# Mutating a minibinder against a Calx-beta domain

The target is a Calx-beta domain-containing protein from an unclassified Microcoleus.

Target sequence: MAFILSSKEFWVAEGGKVRGAVLRKGDTSLREVVMLSTSARSAKPGVDYQHIEKEIEFLPGERQLDFDIQIYRDNQPEFQEEFAIQLLRVPQTHFGYAGQLEEPNIAIVKILDMDT

Starting binder sequence: MSEEEILKEFFNFIKNYVRELAETPFSRESKYNLARIALENREDFLEGLKKEYGKEYPEAVKRIEALLEALKEAYEKDRENFLEDMLKVVEKEQ

A model of the two together, with the target as the first chain:
């Protein structure tokens, strides 16, 4: 059983949204949780994009859970900005069994600066 | 490994869960939500233990049940200090 992101890269204009998914591969019979988190690169959380740190809970039978991330508009000319989305493991909730992270477990979001 | 050893492993598993949660770099809000999800899952977990091992190892099952109830109470009592309170529960279980 493994968890991945739907893409390793997203391109989004200011004011738009990242639309992605967390996918579960293999056995789906258990309730499982992974953490979905944004991580700063050149873009600033809360200023350029919606920062998230969110538990993603798969109920039995669920294979795909969607997420979005708001990209904020600003009117300052900058270099192409980017941030990362990461899947992170949480403490094990099932005795003798743990889901794995597989690639892509990190995605780069590239923000298209529409202001000049 | 005997059934008694398996039941002991579940007991230690619960204690280790709380210790590991405390050590994660996640926000306190995320830890609170993760603990809630884990506690919501405990009833099905305990029911399975009782069904499988309740006759042969009733005292071990009782201790696991008591630990889970003490953790639930600690979690519910004080949102601001839930993690410290849950840690106290698992560290005093000797």
């Amino acid at each position: 059983m493994a968890f991945i992101l739907s893409s390793k890269e997203f391109w989004v204009a200011e004011g738009g949204k990242v639309r992605g998914a967390v996918l579960r591969k293999g056995d789906t019979s258990l309730r499982e949780v992974v953490m979905l988190s944004t991580s700063a690169r050149s873009a600033k959380p809360g200023v350029d994009y919606q920062h998230i740190e969110k538990e993603i809970e798969f109920l039995p039978g669920e294979r795909q859970l969607d997420f979005d991330i708001q990209i904020y508009r600003d009117n300052q000319p900058e270099f192409q900005e980017e941030f990362a989305i990461q899947l992170l493991r949480v403490p094990q909730t099932h005795f003798g069994y743990a889901g794995q992270l597989e690639e892509p477990n990190i995605a780069i979001v590239k923000i298209l600066d529409m202001d000049t | 490994m005997s059934e008694e050893e398996i039941l002991k492993e579940f007991f230690n598993f619960i204690k280790n869960y709380v210790r590991e949660l405390a050590e994660t770099p996640f926000s306190r809000e995320s830890k609170y939500n993760l603990a809630r999800i884990a506690l919501e899952n405990r009833e099905d977990f305990l029911e399975g233990l009782k069904k499988e091992y309740g006759k042969e190892y009733p005292e071990a099952v009782k201790r696991i049940e008591a630990l889970l109830e003490a953790l639930k109470e600690a979690y519910e009592k004080d949102r601001e200090n839930f993690l410290e309170d849950m840690l106290k529960v698992v560290e005093k279980e000797q």

All structures and binding effects here are model predictions, so experiments could tell a different story.

## 1. F26A/S30K

In the starting binder, loop residue Phe26 rests against the target's Met35, Glu53, Leu88 and Val90, while Ser30 in helix 2 hydrogen-bonds to Glu53. Changing them to alanine and lysine is expected to reduce affinity sharply, so the starting sequence remains the working design.

No reliable binding pose emerges. Removing the ring probably empties a hydrophobic contact, and lysine may be too long to replace serine, but their effects cannot be separated.

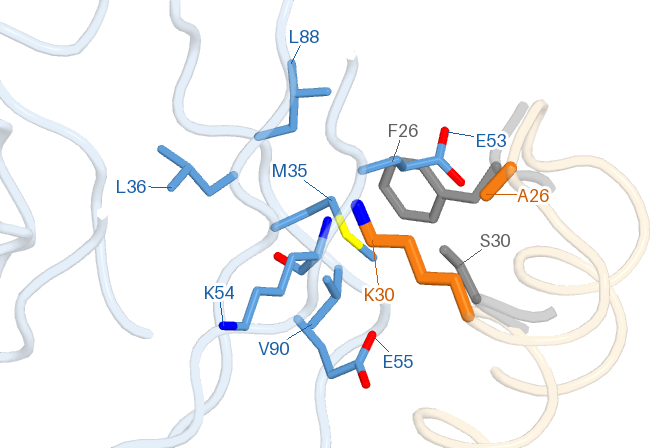
F26A/S30K laid onto the earlier pose, with old side chains gray, new ones orange, and target residues including Met35, Glu53, Leu88 and Val90 blue. The close-ups each come from a single predicted structure, whose polar contacts are dashed; the discussion ignores those that don't recur across predictions.

## 2. E9Q/F10Y

Glu9 and Phe10, in the binder's first helix, both touch target Phe95. With glutamine and tyrosine in their places, the variant ranks far worse and cannot be placed with confidence. The added hydroxyl may suit this nonpolar contact poorly, though the lost charge could also matter.

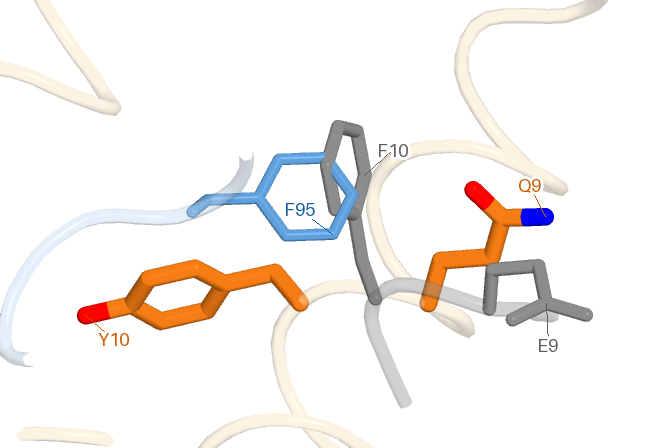
E9Q/F10Y beside target Phe95.

## 3. L21P

Binder Leu21 sits in helix 1, against target Pro91. Proline here is predicted to be very harmful, leaving the binding mode uncertain. It lacks the backbone NH needed for helical hydrogen bonding and probably distorts this stretch of helix.

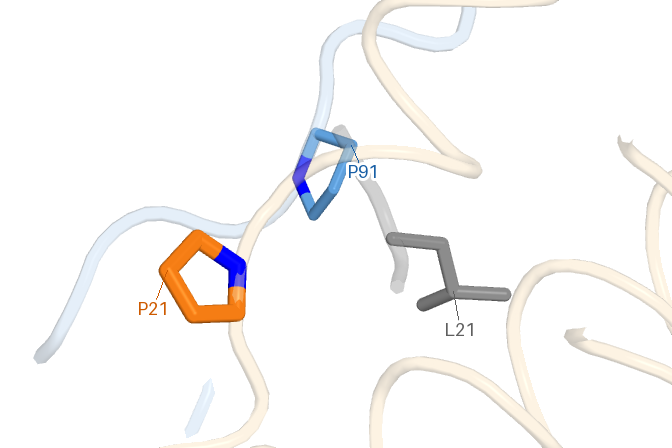
L21P laid onto the earlier pose near target Pro91.

## 4. L34E/N41A

On the binder's second helix, Leu34 contacts target Met35 and Val90, while Asn41 only grazes target Arg31, Thr93 and His94. The variant scores far below the working design and has no dependable pose. Burying a charge against methionine and valine is a likely cost, although N41A may contribute.

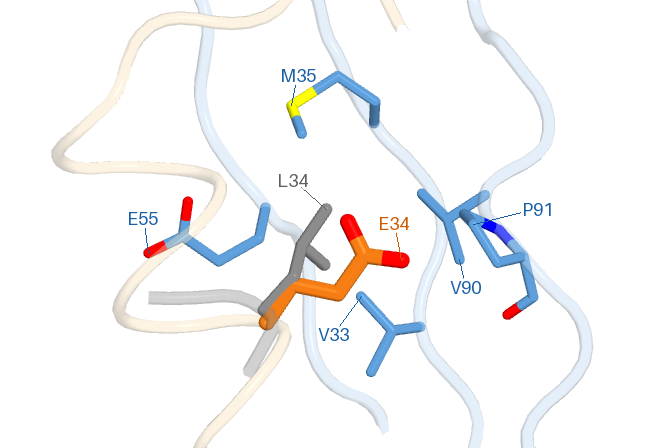
L34E laid onto the earlier pose among target Val33, Met35, Glu55, Val90 and Pro91.

## 5. I37E/N41Q

Binder Ile37 lies against target Val33 and Glu57, one helical turn from the binder's lightly engaged Asn41. Predicted binding is greatly reduced by the pair of mutations, and no convincing complex forms. Glutamate plausibly gives up hydrophobic contact while repelling Glu57, but the glutamine's share is unknown.

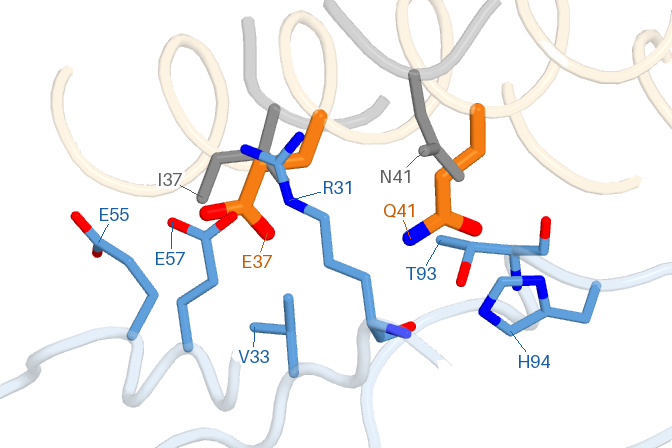
I37E/N41Q laid onto the earlier pose near target Arg31, Val33, Glu57 and Thr93.

## 6. L21F

Phenylalanine replaces the helix 1 leucine that meets target Pro91. This variant ranks worse than the working design.

The binder shifts, and its Phe21 finds no lasting partner. Binder Glu9 also loses target Phe95, and binder Phe13 loses target Thr93 and His94. Taken with the proline result, this suggests that the site needs a helix-friendly residue of about leucine's size.

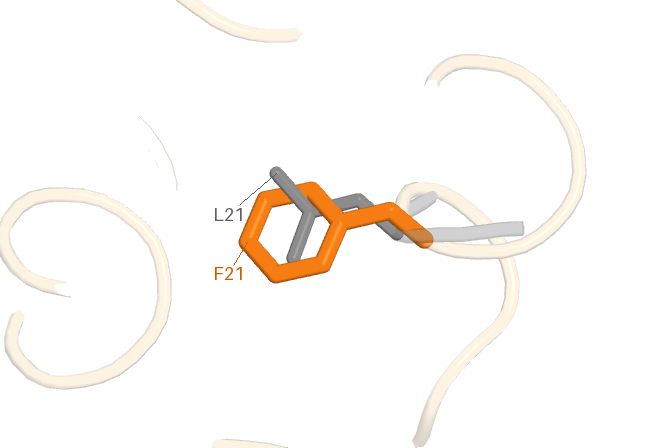
L21F, with the old binder laid onto the new pose.

## 7. N33R

Asn33, in binder helix 2, touches and hydrogen-bonds to target Glu55. With arginine there, predicted binding is essentially unchanged, and the mutation is not kept.

Arg33 forms a salt bridge with Glu55, while target Phe95 gains contact with binder Phe45 and loses it with binder Glu9. The bridge may be worth little more than the hydrogen bond it replaces, since charged groups must shed water to pair.

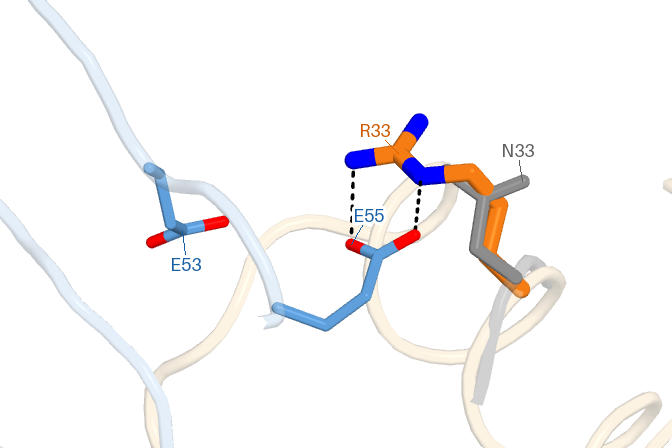
N33R alongside target Glu53 and Glu55.

## 8. F13Y

Phe13 extends from binder helix 1 to the target loop formed by Gln92, Thr93, His94 and Phe95. Adding a hydroxyl to its ring is expected to reduce affinity.

Tyr13 hydrogen-bonds to the backbone of Gln92 and Thr93 but keeps close packing only with Phe95. The new bonds may not repay the cost of fitting a polar group against this loop.

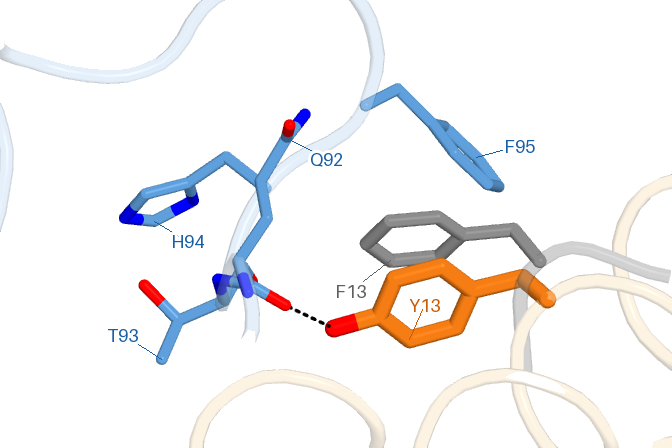
F13Y against target Gln92, Thr93, His94 and Phe95.

## 9. E40I/N41D

In binder helix 2, Glu40 makes a salt bridge with target Arg31, which neighboring Asn41 only brushes. The double mutation is predicted to be harmful.

Ile40 makes no consistent target contact, Asp41 hardly reaches Arg31, and binder Arg42 now lies close to that positive charge. Trading a salt bridge for repulsion could explain the decline, though neither mutation is tested alone.

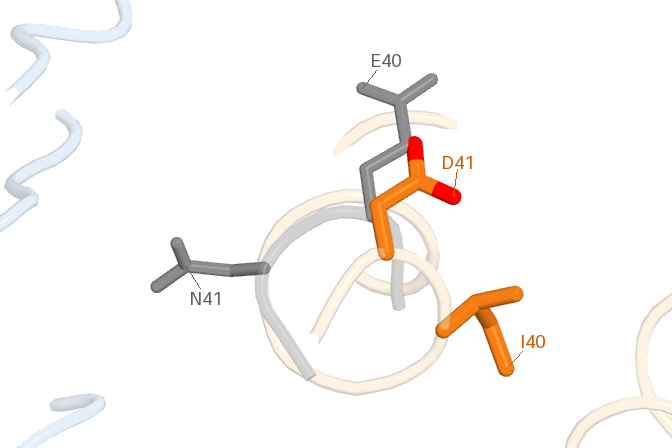
E40I/N41D, with the old binder laid onto the new pose.

## 10. I6F

Ile6, early in binder helix 1, has no regular contact with the target. The phenylalanine variant scores about level with the working design and is set aside.

Phe6 finds no partner either. Elsewhere, binder Phe10, Tyr17 and Phe45 gain contacts along the target loop from Pro91 to Phe95, while binder Glu9, Phe13 and Thr24 lose some. These changes may roughly cancel.

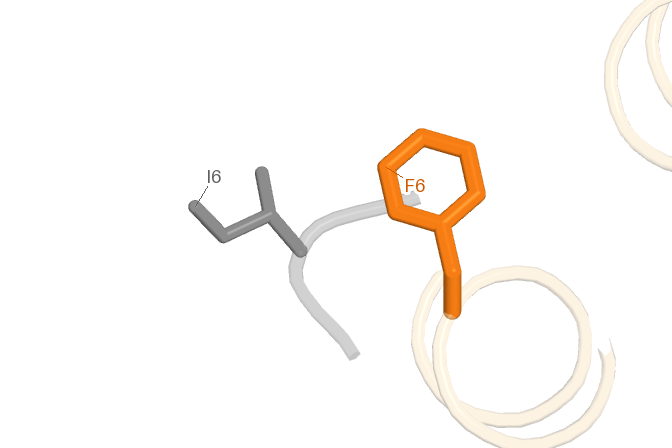
I6F, with the old binder laid onto the new pose.

## 11. F13I

Isoleucine replaces the binder ring that spans target Gln92 through Phe95. The swap is predicted to be harmless but brings no clear gain, so Phe13 stays.

Ile13 touches only target His94, and binder Glu9 loses target Phe95. However, binder Phe45 now reaches both of those residues, and binder Leu68 reaches Phe95. Other hydrophobic side chains seem able to compensate for a smaller nonpolar residue here.

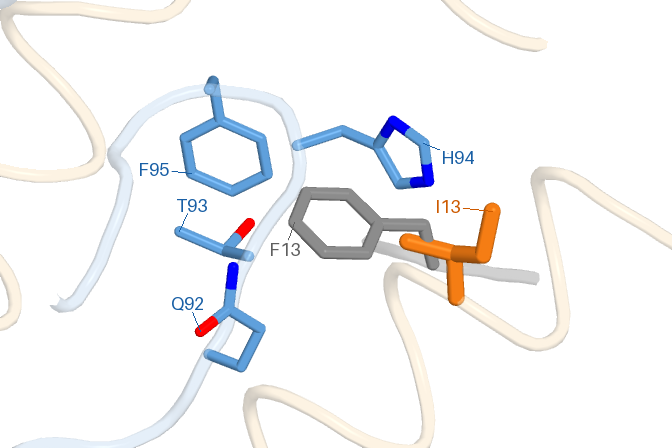
F13I beside target Gln92, Thr93, His94 and Phe95.

## 12. F13Y/Y17N

This variant alters binder Phe13, on the target's Gln92 to Phe95 stretch, and binder Tyr17, which leans on target Pro91. It ranks worse, and its pose is uncertain. F13Y is already unfavorable alone, so any further cost of removing the ring beside Pro91 is unclear.

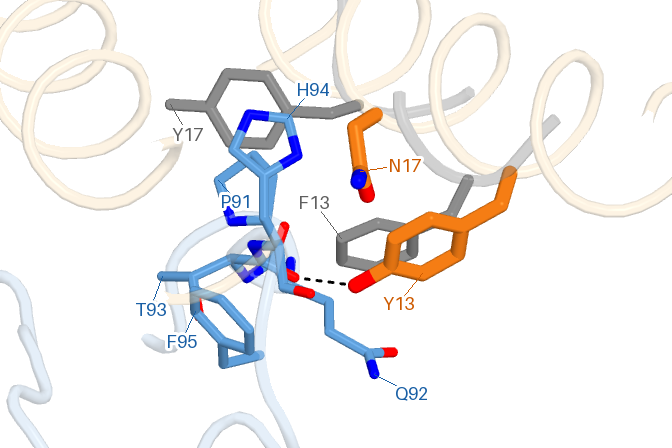
F13Y/Y17N along the target loop from Pro91 to Phe95.

## 13. D44E

Asp44, in binder helix 2, makes no sustained contact with the target. Lengthening it to glutamate is expected to enhance affinity, and D44E enters the working design.

Glu44 has no stable target partner either, so the contacts do not explain the gain. One possibility is that glutamate, a better helix former than aspartate, steadies helix 2.

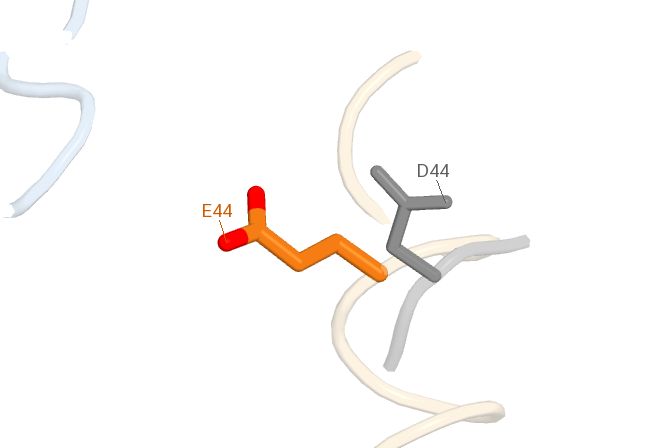
D44E on the binder, with no target residue near enough to draw.

## 14. N41D/R42F

In the updated working design, Asn41 touches and hydrogen-bonds to target Arg31, while its helix 2 neighbor Arg42 has no settled target contact. Predicted binding is improved by the two mutations, and both are carried forward.

Binder Asp41 forms a salt bridge with target Arg31, hydrogen-bonds to target Thr93, and sits against both Thr93 and His94. Binder Phe42 and Ala38 also meet Thr93, and binder Phe45 reaches target Phe95.

N41D also appears in the unfavorable ninth variant, which loses Glu40 and keeps Arg42. Here, two binder acids face Arg31 with the nearby positive charge gone, which probably makes a better match. Neither mutation can take the credit alone.

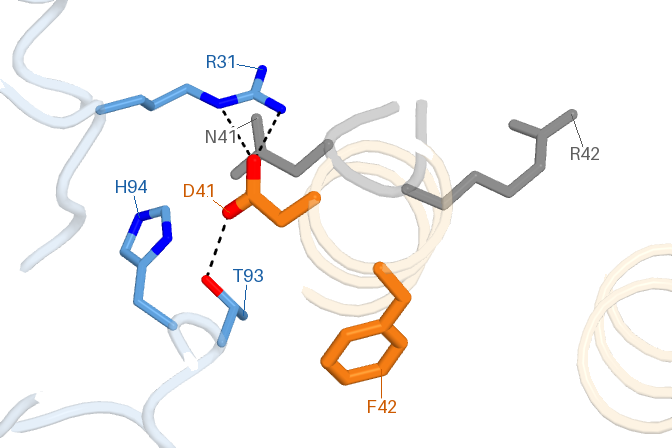
N41D/R42F with target Arg31, Thr93 and His94.

## 15. A38G

Ala38, in binder helix 2, now rests against target Thr93. Removing its methyl group leaves predicted binding about the same, and alanine is retained. Gly38 only skims Thr93, while binder Tyr17 picks up target Gln92, suggesting that the methyl contact is minor or easily offset.

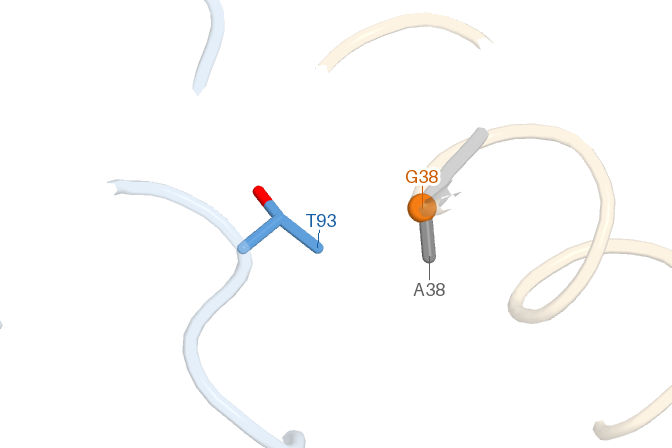
A38G next to target Thr93.

## 16. F13Y

Binder Phe13 still covers target Gln92 through Phe95, and tyrosine now replaces it in the D44E/N41D/R42F background. The variant scores below the working design.

Tyr13 hydrogen-bonds to the backbone of target Gln92 and His94 and lies against Thr93, His94 and Phe95, while binder Ala38 loses Thr93. Since much of the ring's packing survives, the cost of desolvating and accommodating the hydroxyl is a plausible explanation in both backgrounds.

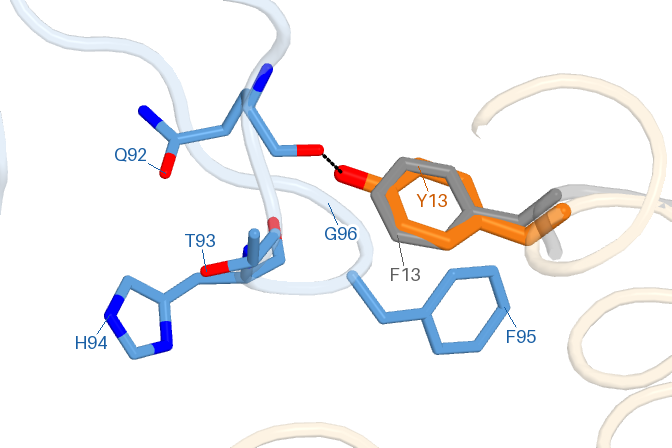
F13Y with target residues Gln92 through Gly96.

## 17. F10M

Phe10, in binder helix 1, contacts target Phe95. Methionine here is predicted to be helpful and joins the working design.

Met10 keeps the same partner, and binder Ala38 loses target Thr93, so the contacts offer no clear reason for the gain. A flexible nonpolar chain may fit against Phe95 more comfortably than a rigid ring does.

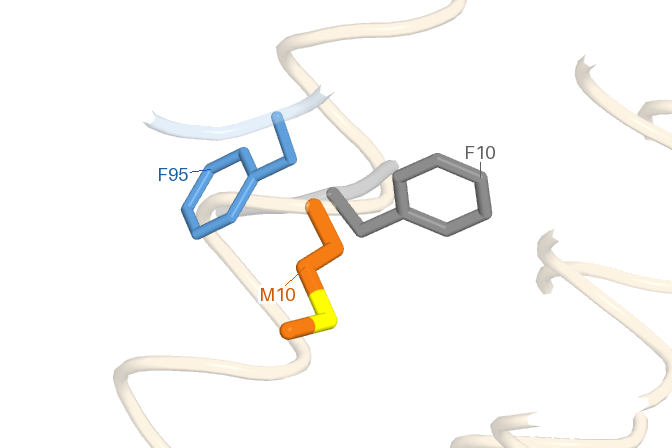
F10M against target Phe95.

## 18. I37D

Ile37, in binder helix 2, now lies against target Arg31 and Val33. Replacing it with aspartate is expected to reduce affinity, so isoleucine stays.

Despite its complementary charge, Asp37 scarcely contacts Arg31. Further along the binder helix, Ser30 loses its hydrogen bond to target Glu55, Asn33 loses contact with that residue, and Leu34 separates from target Met35. Both variants with an acid at position 37 fare poorly, suggesting that hydrophobic bulk here helps seat the helix.

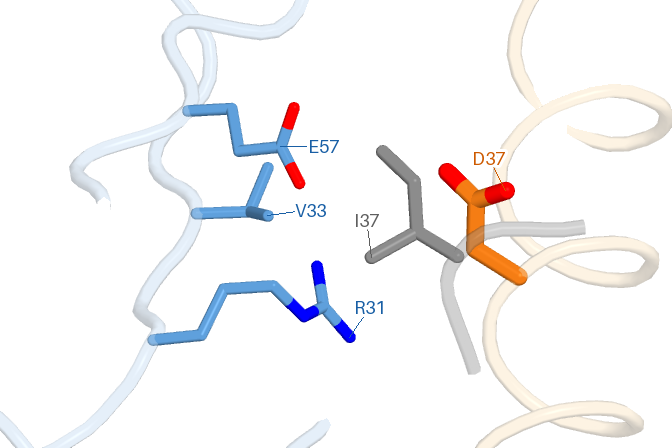
I37D near target Arg31, Val33 and Glu57.

## The resulting design

The best design overall carries F10M/N41D/R42F/D44E. It ranks far better than the starting binder, and its interface is predicted with confidence.

Final binder sequence: MSEEEILKEMFNFIKNYVRELAETPFSRESKYNLARIALEDFEEFLEGLKKEYGKEYPEAVKRIEALLEALKEAYEKDRENFLEDMLKVVEKEQ

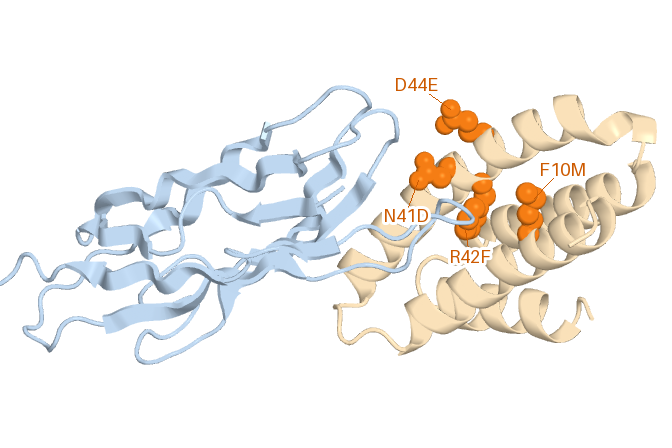
The final complex, with the target pale blue, the binder pale orange, and the F10M/N41D/R42F/D44E side chains as orange spheres.

## What this target wants from a binder

The predictions favor nonpolar cover for the target loop from Pro91 to Phe95. Binder Tyr17 and Leu21 meet Pro91, binder Phe13 and Phe42 meet Thr93, and binder Met10, Phe13 and Phe45 gather around Phe95. Methionine is preferred at position 10 and leucine at 21, while position 13 accepts phenylalanine or isoleucine.

Across the target's strands, the favored designs keep binder Phe26 and Leu34 on target Met35 and nearby Val90, and binder Ile37 on target Val33. Beside these hydrophobic contacts, the binder's small polar Ser27 and Ser30 hydrogen-bond to target Glu53. Target Arg31 is best matched by binder acids at 40 and 41, together with phenylalanine in place of arginine at 42. Glutamate is favored at binder position 44 even without a lasting contact.

The predictions argue against proline or a bulky ring at binder position 21, acids at 37, and tyrosine at 13 despite its extra hydrogen bonds. Paired mutations also suggest caution about shrinking Phe26, putting a charge at 30 or 34, or removing Glu40. Against this target, polar groups appear most useful where they reach a partner and leave the hydrophobic packing intact.